Designing a minibinder against an Acetobacteraceae peptidase C39-like protein

A phenylalanine flanked by two glycines sits in a short loop of the target, a peptidase C39-like domain-containing protein from Acetobacteraceae. The site around it combines nonpolar strand residues with histidines and outlying arginines. All structures and outcomes below come from a structural model, so they are plausible predictions that no experiment has checked.

Target sequence: MAEREDGRRIALPAAEWTHATADRLTTERGGQTGWCGPAAIALAAGCSYASACNLLREVAPERYVNQPEIVTAYWRDVLGALSLCGVLADPIRVEKTANRGPTLLSLVRNGGLEPGVYLVRITGHFLLLTLHGFGLAQVHDNRLSGAVLSGRTHGRCRVTHLARLS

Starting binder, 79 residues: GRSRSEEEEERRRRRHAYDAAILAEIAKFFRRPYKKASKEQRKQMRKIKEEFIEATAEDPANLKKHARKAKRKVRKVLQ

The predicted pose of the binder on its target:
Amino acid sequence: MAEREDGRRIALPAAEWTHATADRLTTERGGQTGWCGPAAIALAAGCSYASACNLLREVAPERYVNQPEIVTAYWRDVLGALSLCGVLADPIRVEKTANRGPTLLSLVRNGGLEPGVYLVRITGHFLLLTLHGFGLAQVHDNRLSGAVLSGRTHGRCRVTHLARLS
Amino acid sequence: GRSRSEEEEERRRRRHAYDAAILAEIAKFFRRPYKKASKEQRKQMRKIKEEFIEATAEDPANLKKHARKAKRKVRKVLQ
């Protein structure tokens, strides 16, 4: 529960989120599921879906200002948006074998990752991962709110980008 | 005070924090004995972990029950 001396958020504990579950983001949008990029920003930063979209428009107005729905967000723009919120991302190299990254389950089981909160991009999708150790993790995205990581929750999807959040 | 929607959201946040604590605790429970375990015991412990994950994915409301069951099975493996 303690804050860091520099005012940075301790990794996103659920108790500190006021608007940041998938259900709340969908409710903000009148029942319409949000797109995964802005949703990941909102979940990680604890802000509204609309604010997450506006952060992207601030970071890269040439890409997002004329998009009423931000369907596709680029990795670097999501990191930039989080940085504007004071959420720091430490990119982690994702090793590829035969031009394919590991599955999310394989990464969590075998990747040597410390417990913490991670921003993950799998093919075509953004999510947050709360890693507890020993291959146990929870998935948060535009539809899931802390669902255990399994084959039913993107576990078989291939990882393209990874960053530890703080 | 708060609207019904805000109360439900707070309950969801509390449930998430509760689940996270259980998952973190079970991860710690597995880690030390796993390092000391034989190759066969580690194989059995990985199987117990996978059963726990699948049970929880199928029945997330009963996470604490699934965690207790996994711990009992691990203790039996380590006897």

That phenylalanine is target F134, and the binder meets it with F30 and Y34 from helix 1 and K49 from helix 2. Helix 1 also crosses target H132 and reaches T21, D23 and R24. Helix 2 covers target L136 and V148 and forms salt bridges with R109 and R152.

Candidate 1. A20L/L23A, in helix 1, underperforms the starting design in silico by a wide margin. Originally, binder L23 rests against target H132 and Q138, which binder A20 only grazes. The mutant cannot be placed reliably, so its contacts are unknown. Shrinking L23 may remove packing that a leucine one turn away cannot replace. The starting design remains the current lead.

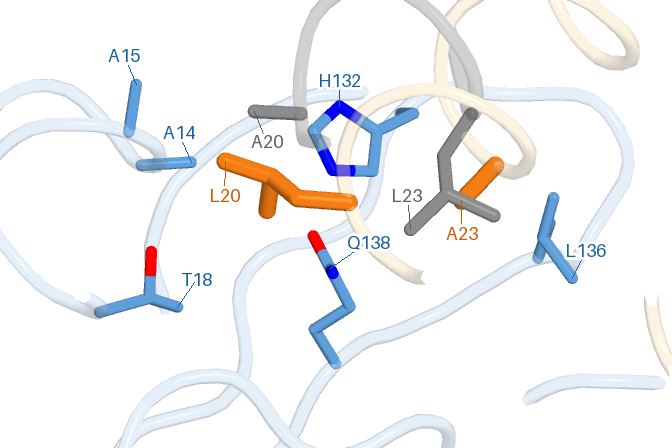
A20L/L23A beside target H132, L136 and Q138, with old side chains in gray, new ones in orange and target residues in blue. Each close-up shows one of several predicted models, with close polar atoms joined by dashes; the text follows the consensus of the predictions, so the two can differ.

Candidate 2. K49R/A57H, in helix 2, outperforms the current lead in silico. Like the lysine, R49 touches target F134 and L136 and hydrogen bonds to the F134 backbone, and it now also leans on target R109 despite their like charges. Where A57 hardly reaches target V148, S150 and R152, H57 contacts all three and hydrogen bonds to S150 and the V148 backbone. Filling this space plausibly explains the gain, although neither mutation is tested alone. Both are carried forward.

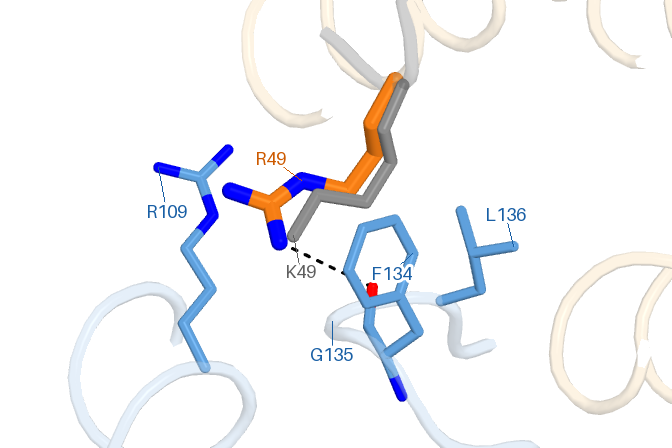
K49R with target R109, F134, G135 and L136.

Candidate 3. A20H/Q41R performs about as well as the current lead in silico. In helix 1, H20 makes fuller contact with target H132 than alanine does, but binder A24 loses its contact there, which suggests an even trade. Position 41, in helix 2, has no lasting target contact before or after. Neither mutation is kept.

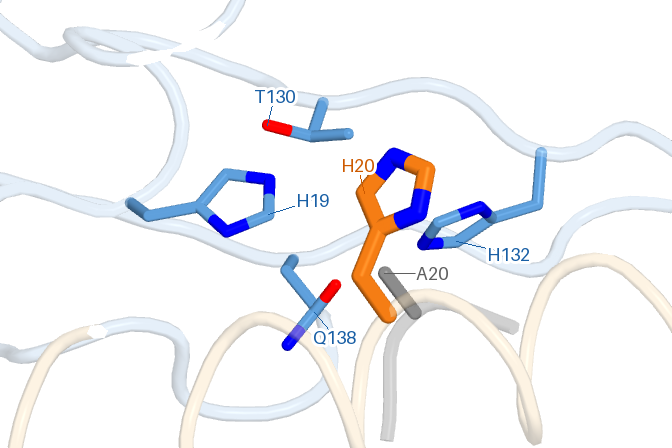
A20H near target T130, H132 and Q138.

Candidate 4. With E54D/E58M in helix 2, the design severely underperforms in silico and is set aside. Both glutamates form salt bridges with target R152 in the current lead, whereas the mutant has no dependable placement. Aspartate shortens one side chain and is less favorable in a helix, and methionine removes the other's charge. Either change could contribute.

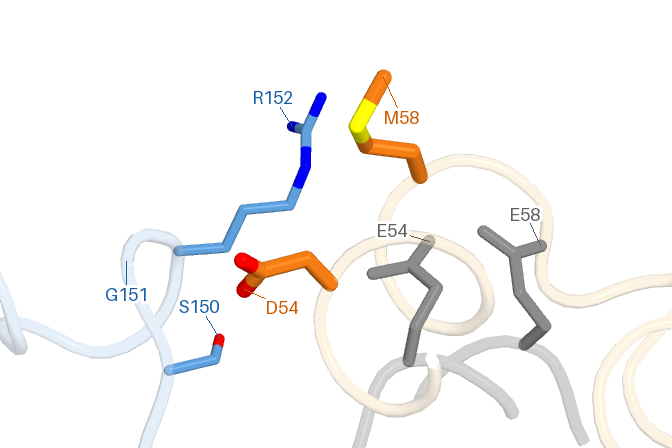
E54D/E58M beside target S150, G151 and R152.

Candidate 5. E50K/I53Q, also in helix 2, underperforms in silico. K50 gives up the salt bridge to target R109. I53 lies across target L136 and V148, while Q53 keeps L136 and hydrogen bonds to R109 and the G135 backbone. Binder H57 also loses its hold on target V148. The new polar bonds may not repay the lost packing, and the current lead stands.

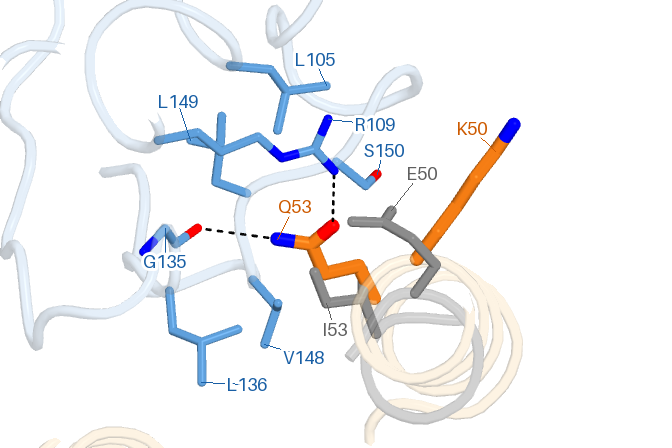
E50K/I53Q among target R109, G135, L136 and V148.

Candidate 6. E50F/H57Y heavily underperforms the current lead in silico. F50 exchanges the salt bridge with target R109 for contact with L105. Y57 still reaches target V148 and R152 but loses S150. The binder shifts, and its L23 and A24 leave target H132. The larger rings may fit poorly in the original arrangement, though their effects cannot be separated. Both are dropped.

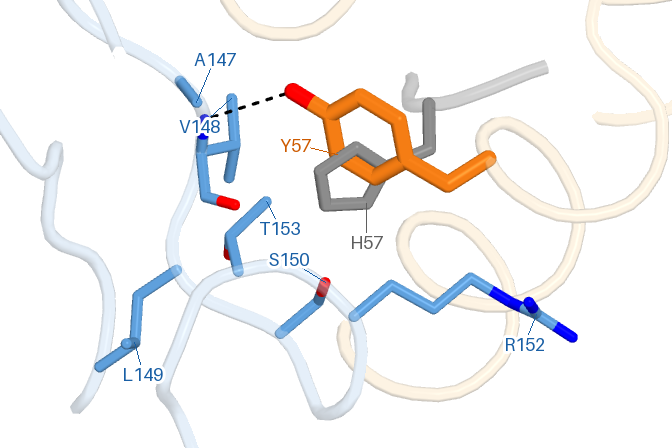
H57Y with target V148, S150 and R152.

Candidate 7. E9L/H57L leaves performance in silico essentially unchanged. In helix 1, E9 hydrogen bonds to target T21 and pairs with R24, while L9 merely touches R24. L57 retains only the contact with target V148, and binder I53 picks up target S150. The polar bonds at both positions therefore seem replaceable, but the current lead stays.

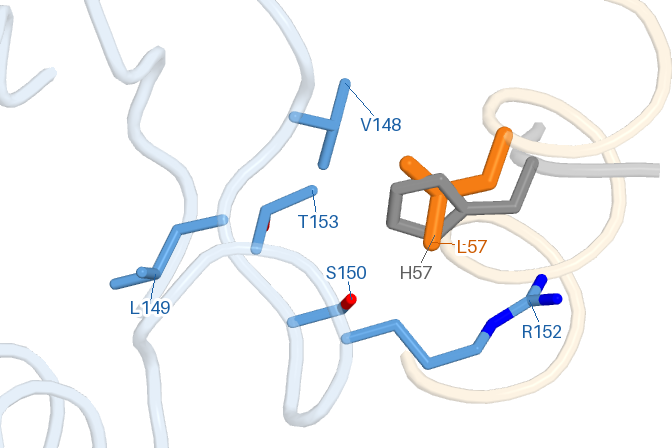
H57L near target V148, S150 and R152.

Candidate 8. The helix 1 pair E9I/A27I underperforms in silico and is discarded. I9 touches target D23 in place of T21 and R24. Binder A27 fits against target H132 and G133, and the bulkier I27 extends to F134 and L136 as well. The binder moves, and its Y34 loses target F134. A branched side chain at 27 may prop the helix away from a close fit, although I9 could share the blame.

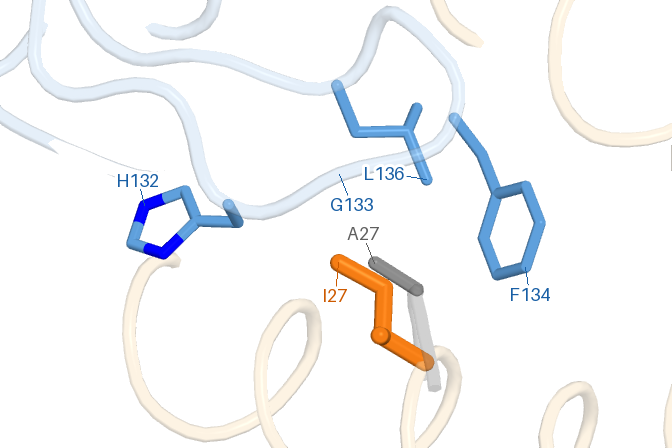
A27I beside target H132, G133, F134 and L136.

Candidate 9. E50S/E54P underperforms the current lead in silico. The salt bridges to target R109 and R152 both disappear: S50 has no stable partner, and P54 only brushes R109. Contacts along helix 1 also rearrange. Proline lacks the backbone hydrogen that a helix uses for bonding, so distortion of helix 2 is a reasonable suspect. Neither mutation is retained.

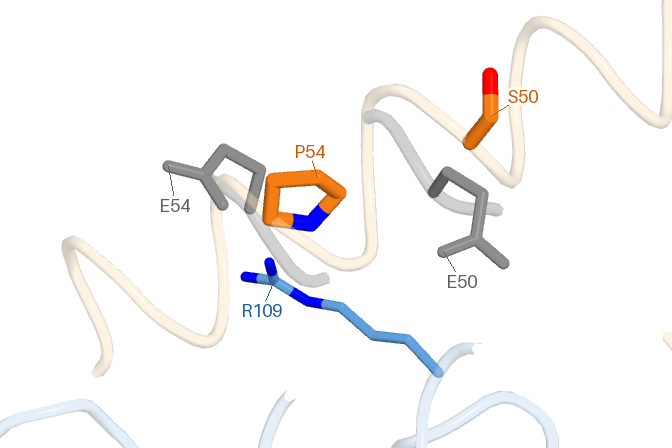
E50S/E54P near target R109, with the old binder superimposed on the new pose.

Candidate 10. In silico, A20H/A27L greatly underperforms, so the current lead holds. H20 turns from target H132 and Q138 to A15, and L27 adds target L136 to alanine's contacts. The binder shifts, separating its A24 from target H132 and its T56 from target V148. Because A20H is tolerated in candidate 3, leucine is the likelier cause. Together with candidate 8, this suggests little room beside target G133.

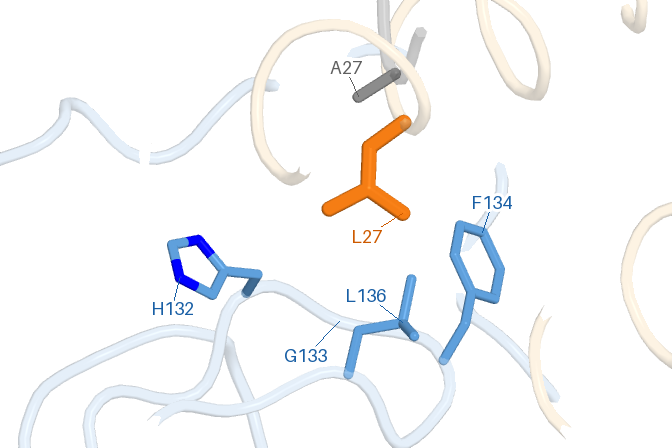
A27L with target H132, G133, F134 and L136, the old binder overlaid on the new pose.

Candidate 11. R11E/H16L, in helix 1, outperforms the current lead in silico. H16 only skims target Q138 and G146, whereas L16 settles against target T18 and H140. Binder R12 gains a hydrogen bond to target T21, and binder L23 reaches target V148. Leucine probably suits the threonine methyl group and the histidine ring. Position 11 makes no persistent target contact in either form, though its charge reversal could help indirectly. Both mutations join the current lead.

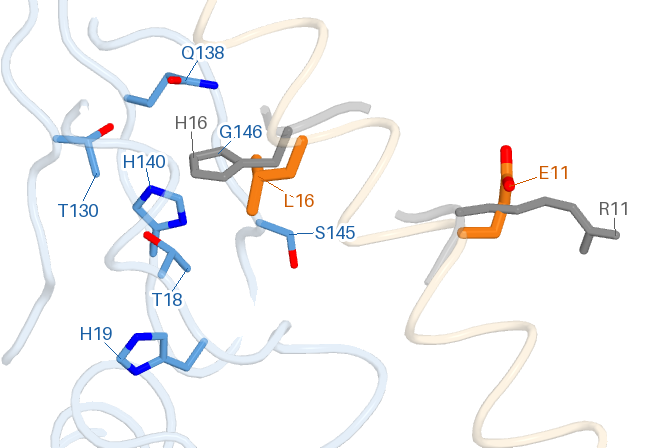
R11E/H16L with target T18, Q138, H140 and G146.

Candidate 12. I53E/H57F roughly matches the current lead in silico. E53 trades isoleucine's contacts with target L136 and V148 for a salt bridge to R109 and contact with S150. F57 lacks histidine's hydrogen bonds and lies against target R152 and T153. The charge pair may compensate in a way that neutral Q53 does not in candidate 5. The pair is not adopted.

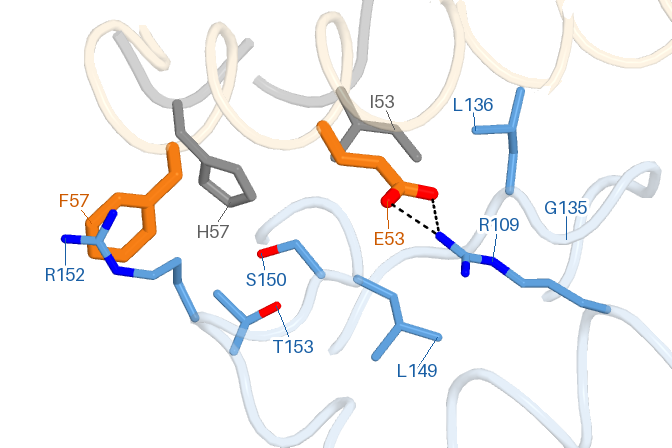
I53E/H57F among target R109, L136, S150, R152 and T153.

Candidate 13. E50R/H57Q makes no clear difference in silico and is not kept. R50 loses the salt bridge to target R109. Q57 preserves a hydrogen bond to target S150 and contact with R152 but releases V148, and binder E54 loses its bridge to R152. Neither salt bridge appears essential here.

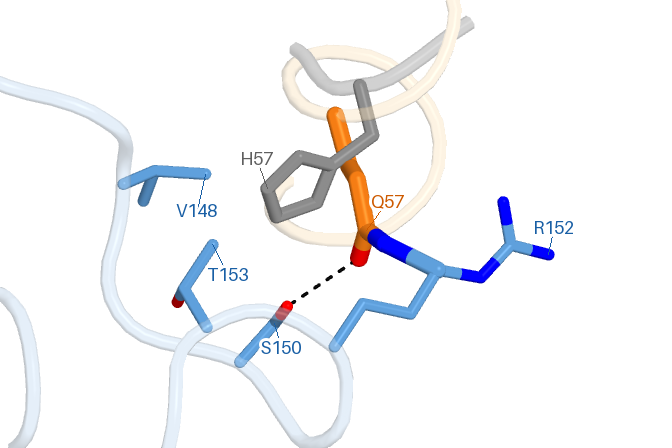
H57Q beside target V148, S150, R152 and T153.

Candidate 14. With A20Y/A24Q, the design is about level with the current lead in silico. Binder A20 by now touches target A15, and Y20 instead spreads over target E16, T130 and H132. Position 24 only grazes target H132 as either residue. There seems to be room for larger side chains here, with no evident reward, and both alanines stay.

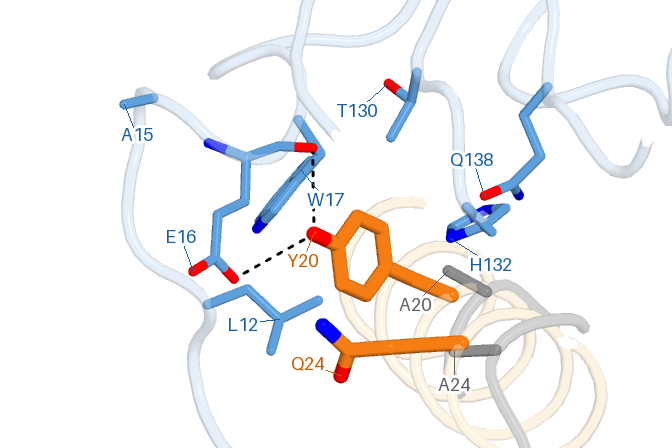
A20Y/A24Q near target A15, E16, T130 and H132.

Candidate 15. F30N/I53V underperforms sharply in silico and is rejected. In the current lead, binder F30 meets target F134 and binder I53 spans target L136 and V148. The mutant yields no trustworthy arrangement to compare. Losing the aromatic pairing is a plausible cause, but valine also trims nonpolar surface from the other helix, so neither can be singled out.

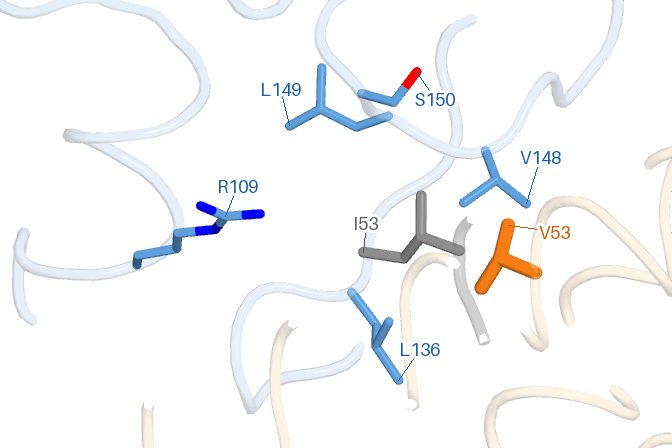
I53V with target R109, L136 and V148, the variant superimposed on the earlier design's pose.

Candidate 16. A20M/E54Q comes out about even in silico, leaving the current lead in place. M20 extends alanine's contact with target A15 to A14, T18 and T130. Q54 no longer pairs with target R152, and binder E58 lets go of it too. Unless methionine offsets that loss, broken salt bridges alone are unlikely to explain candidate 4.

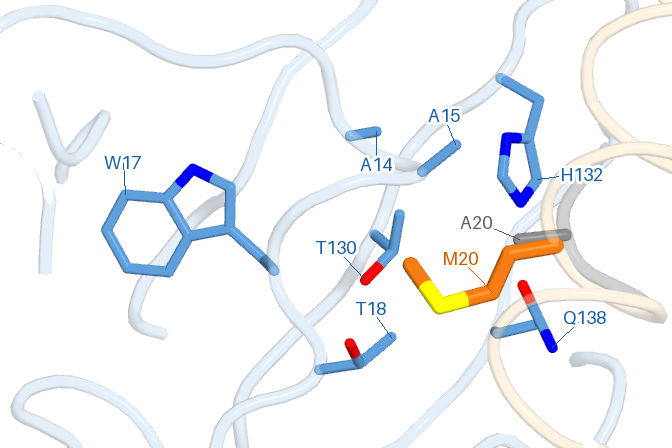
A20M among target A14, A15, T18 and T130.

Candidate 17. Y34F/E50K neither outperforms nor underperforms appreciably in silico. F34 contacts target F134 as tyrosine does, so the hydroxyl seems unnecessary. K50 again forfeits the bridge to target R109, while binder R13 gains a hydrogen bond to the target H19 backbone. This tolerance of E50K points toward I53Q as the liability in candidate 5, although the backgrounds differ. Neither mutation is carried forward.

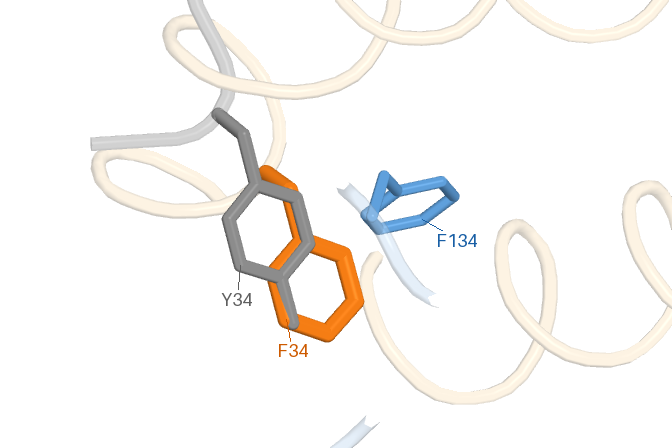
Y34F beside target F134.

The best design overall is candidate 11, which carries R11E/H16L/K49R/A57H and far outperforms the starting design in silico, with a confidently predicted interface.

Final sequence: GRSRSEEEEEERRRRLAYDAAILAEIAKFFRRPYKKASKEQRKQMRKIREEFIEATHEDPANLKKHARKAKRKVRKVLQ

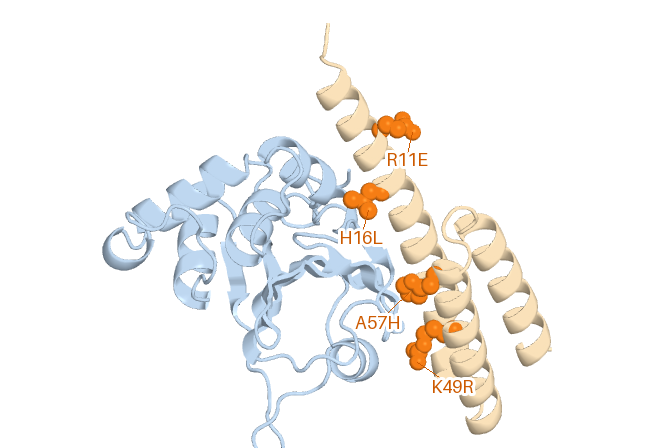
The whole final complex, with the target in pale blue, the binder in pale orange and the side chains of R11E/H16L/K49R/A57H as orange spheres.

For this target, the predictions favor a largely nonpolar face shared between two helices. On helix 1, that means leucine at 16 against target T18 and H140, leucine at 23 against target H132, Q138 and V148, a small alanine at 27 beside target G133, and aromatic rings at 30 and 34 around target F134. On helix 2, F52, I53 and T56 cover target L136 and V148. Arginine at 49 bonds to the target F134 backbone, and histidine at 57 fills the space by target S150 and R152, where leucine, phenylalanine and glutamine are also tolerated. Since the mutations come in pairs, these individual preferences remain inferences.

The modelled edges are more forgiving. Binder position 20 accepts several larger residues, and the salt bridges from positions 9, 50, 54 and 58 can each be lost in some design without clear cost. The predictions argue against bulk at 27, proline within helix 2, and stripping nonpolar surface from 23, 30 or 53, although glutamate at 53 is tolerated when it pairs with target R109. They also disfavor the combinations E54D/E58M and E50F/H57Y. Added contacts appear to help only when the rest of the binder keeps its position on the target.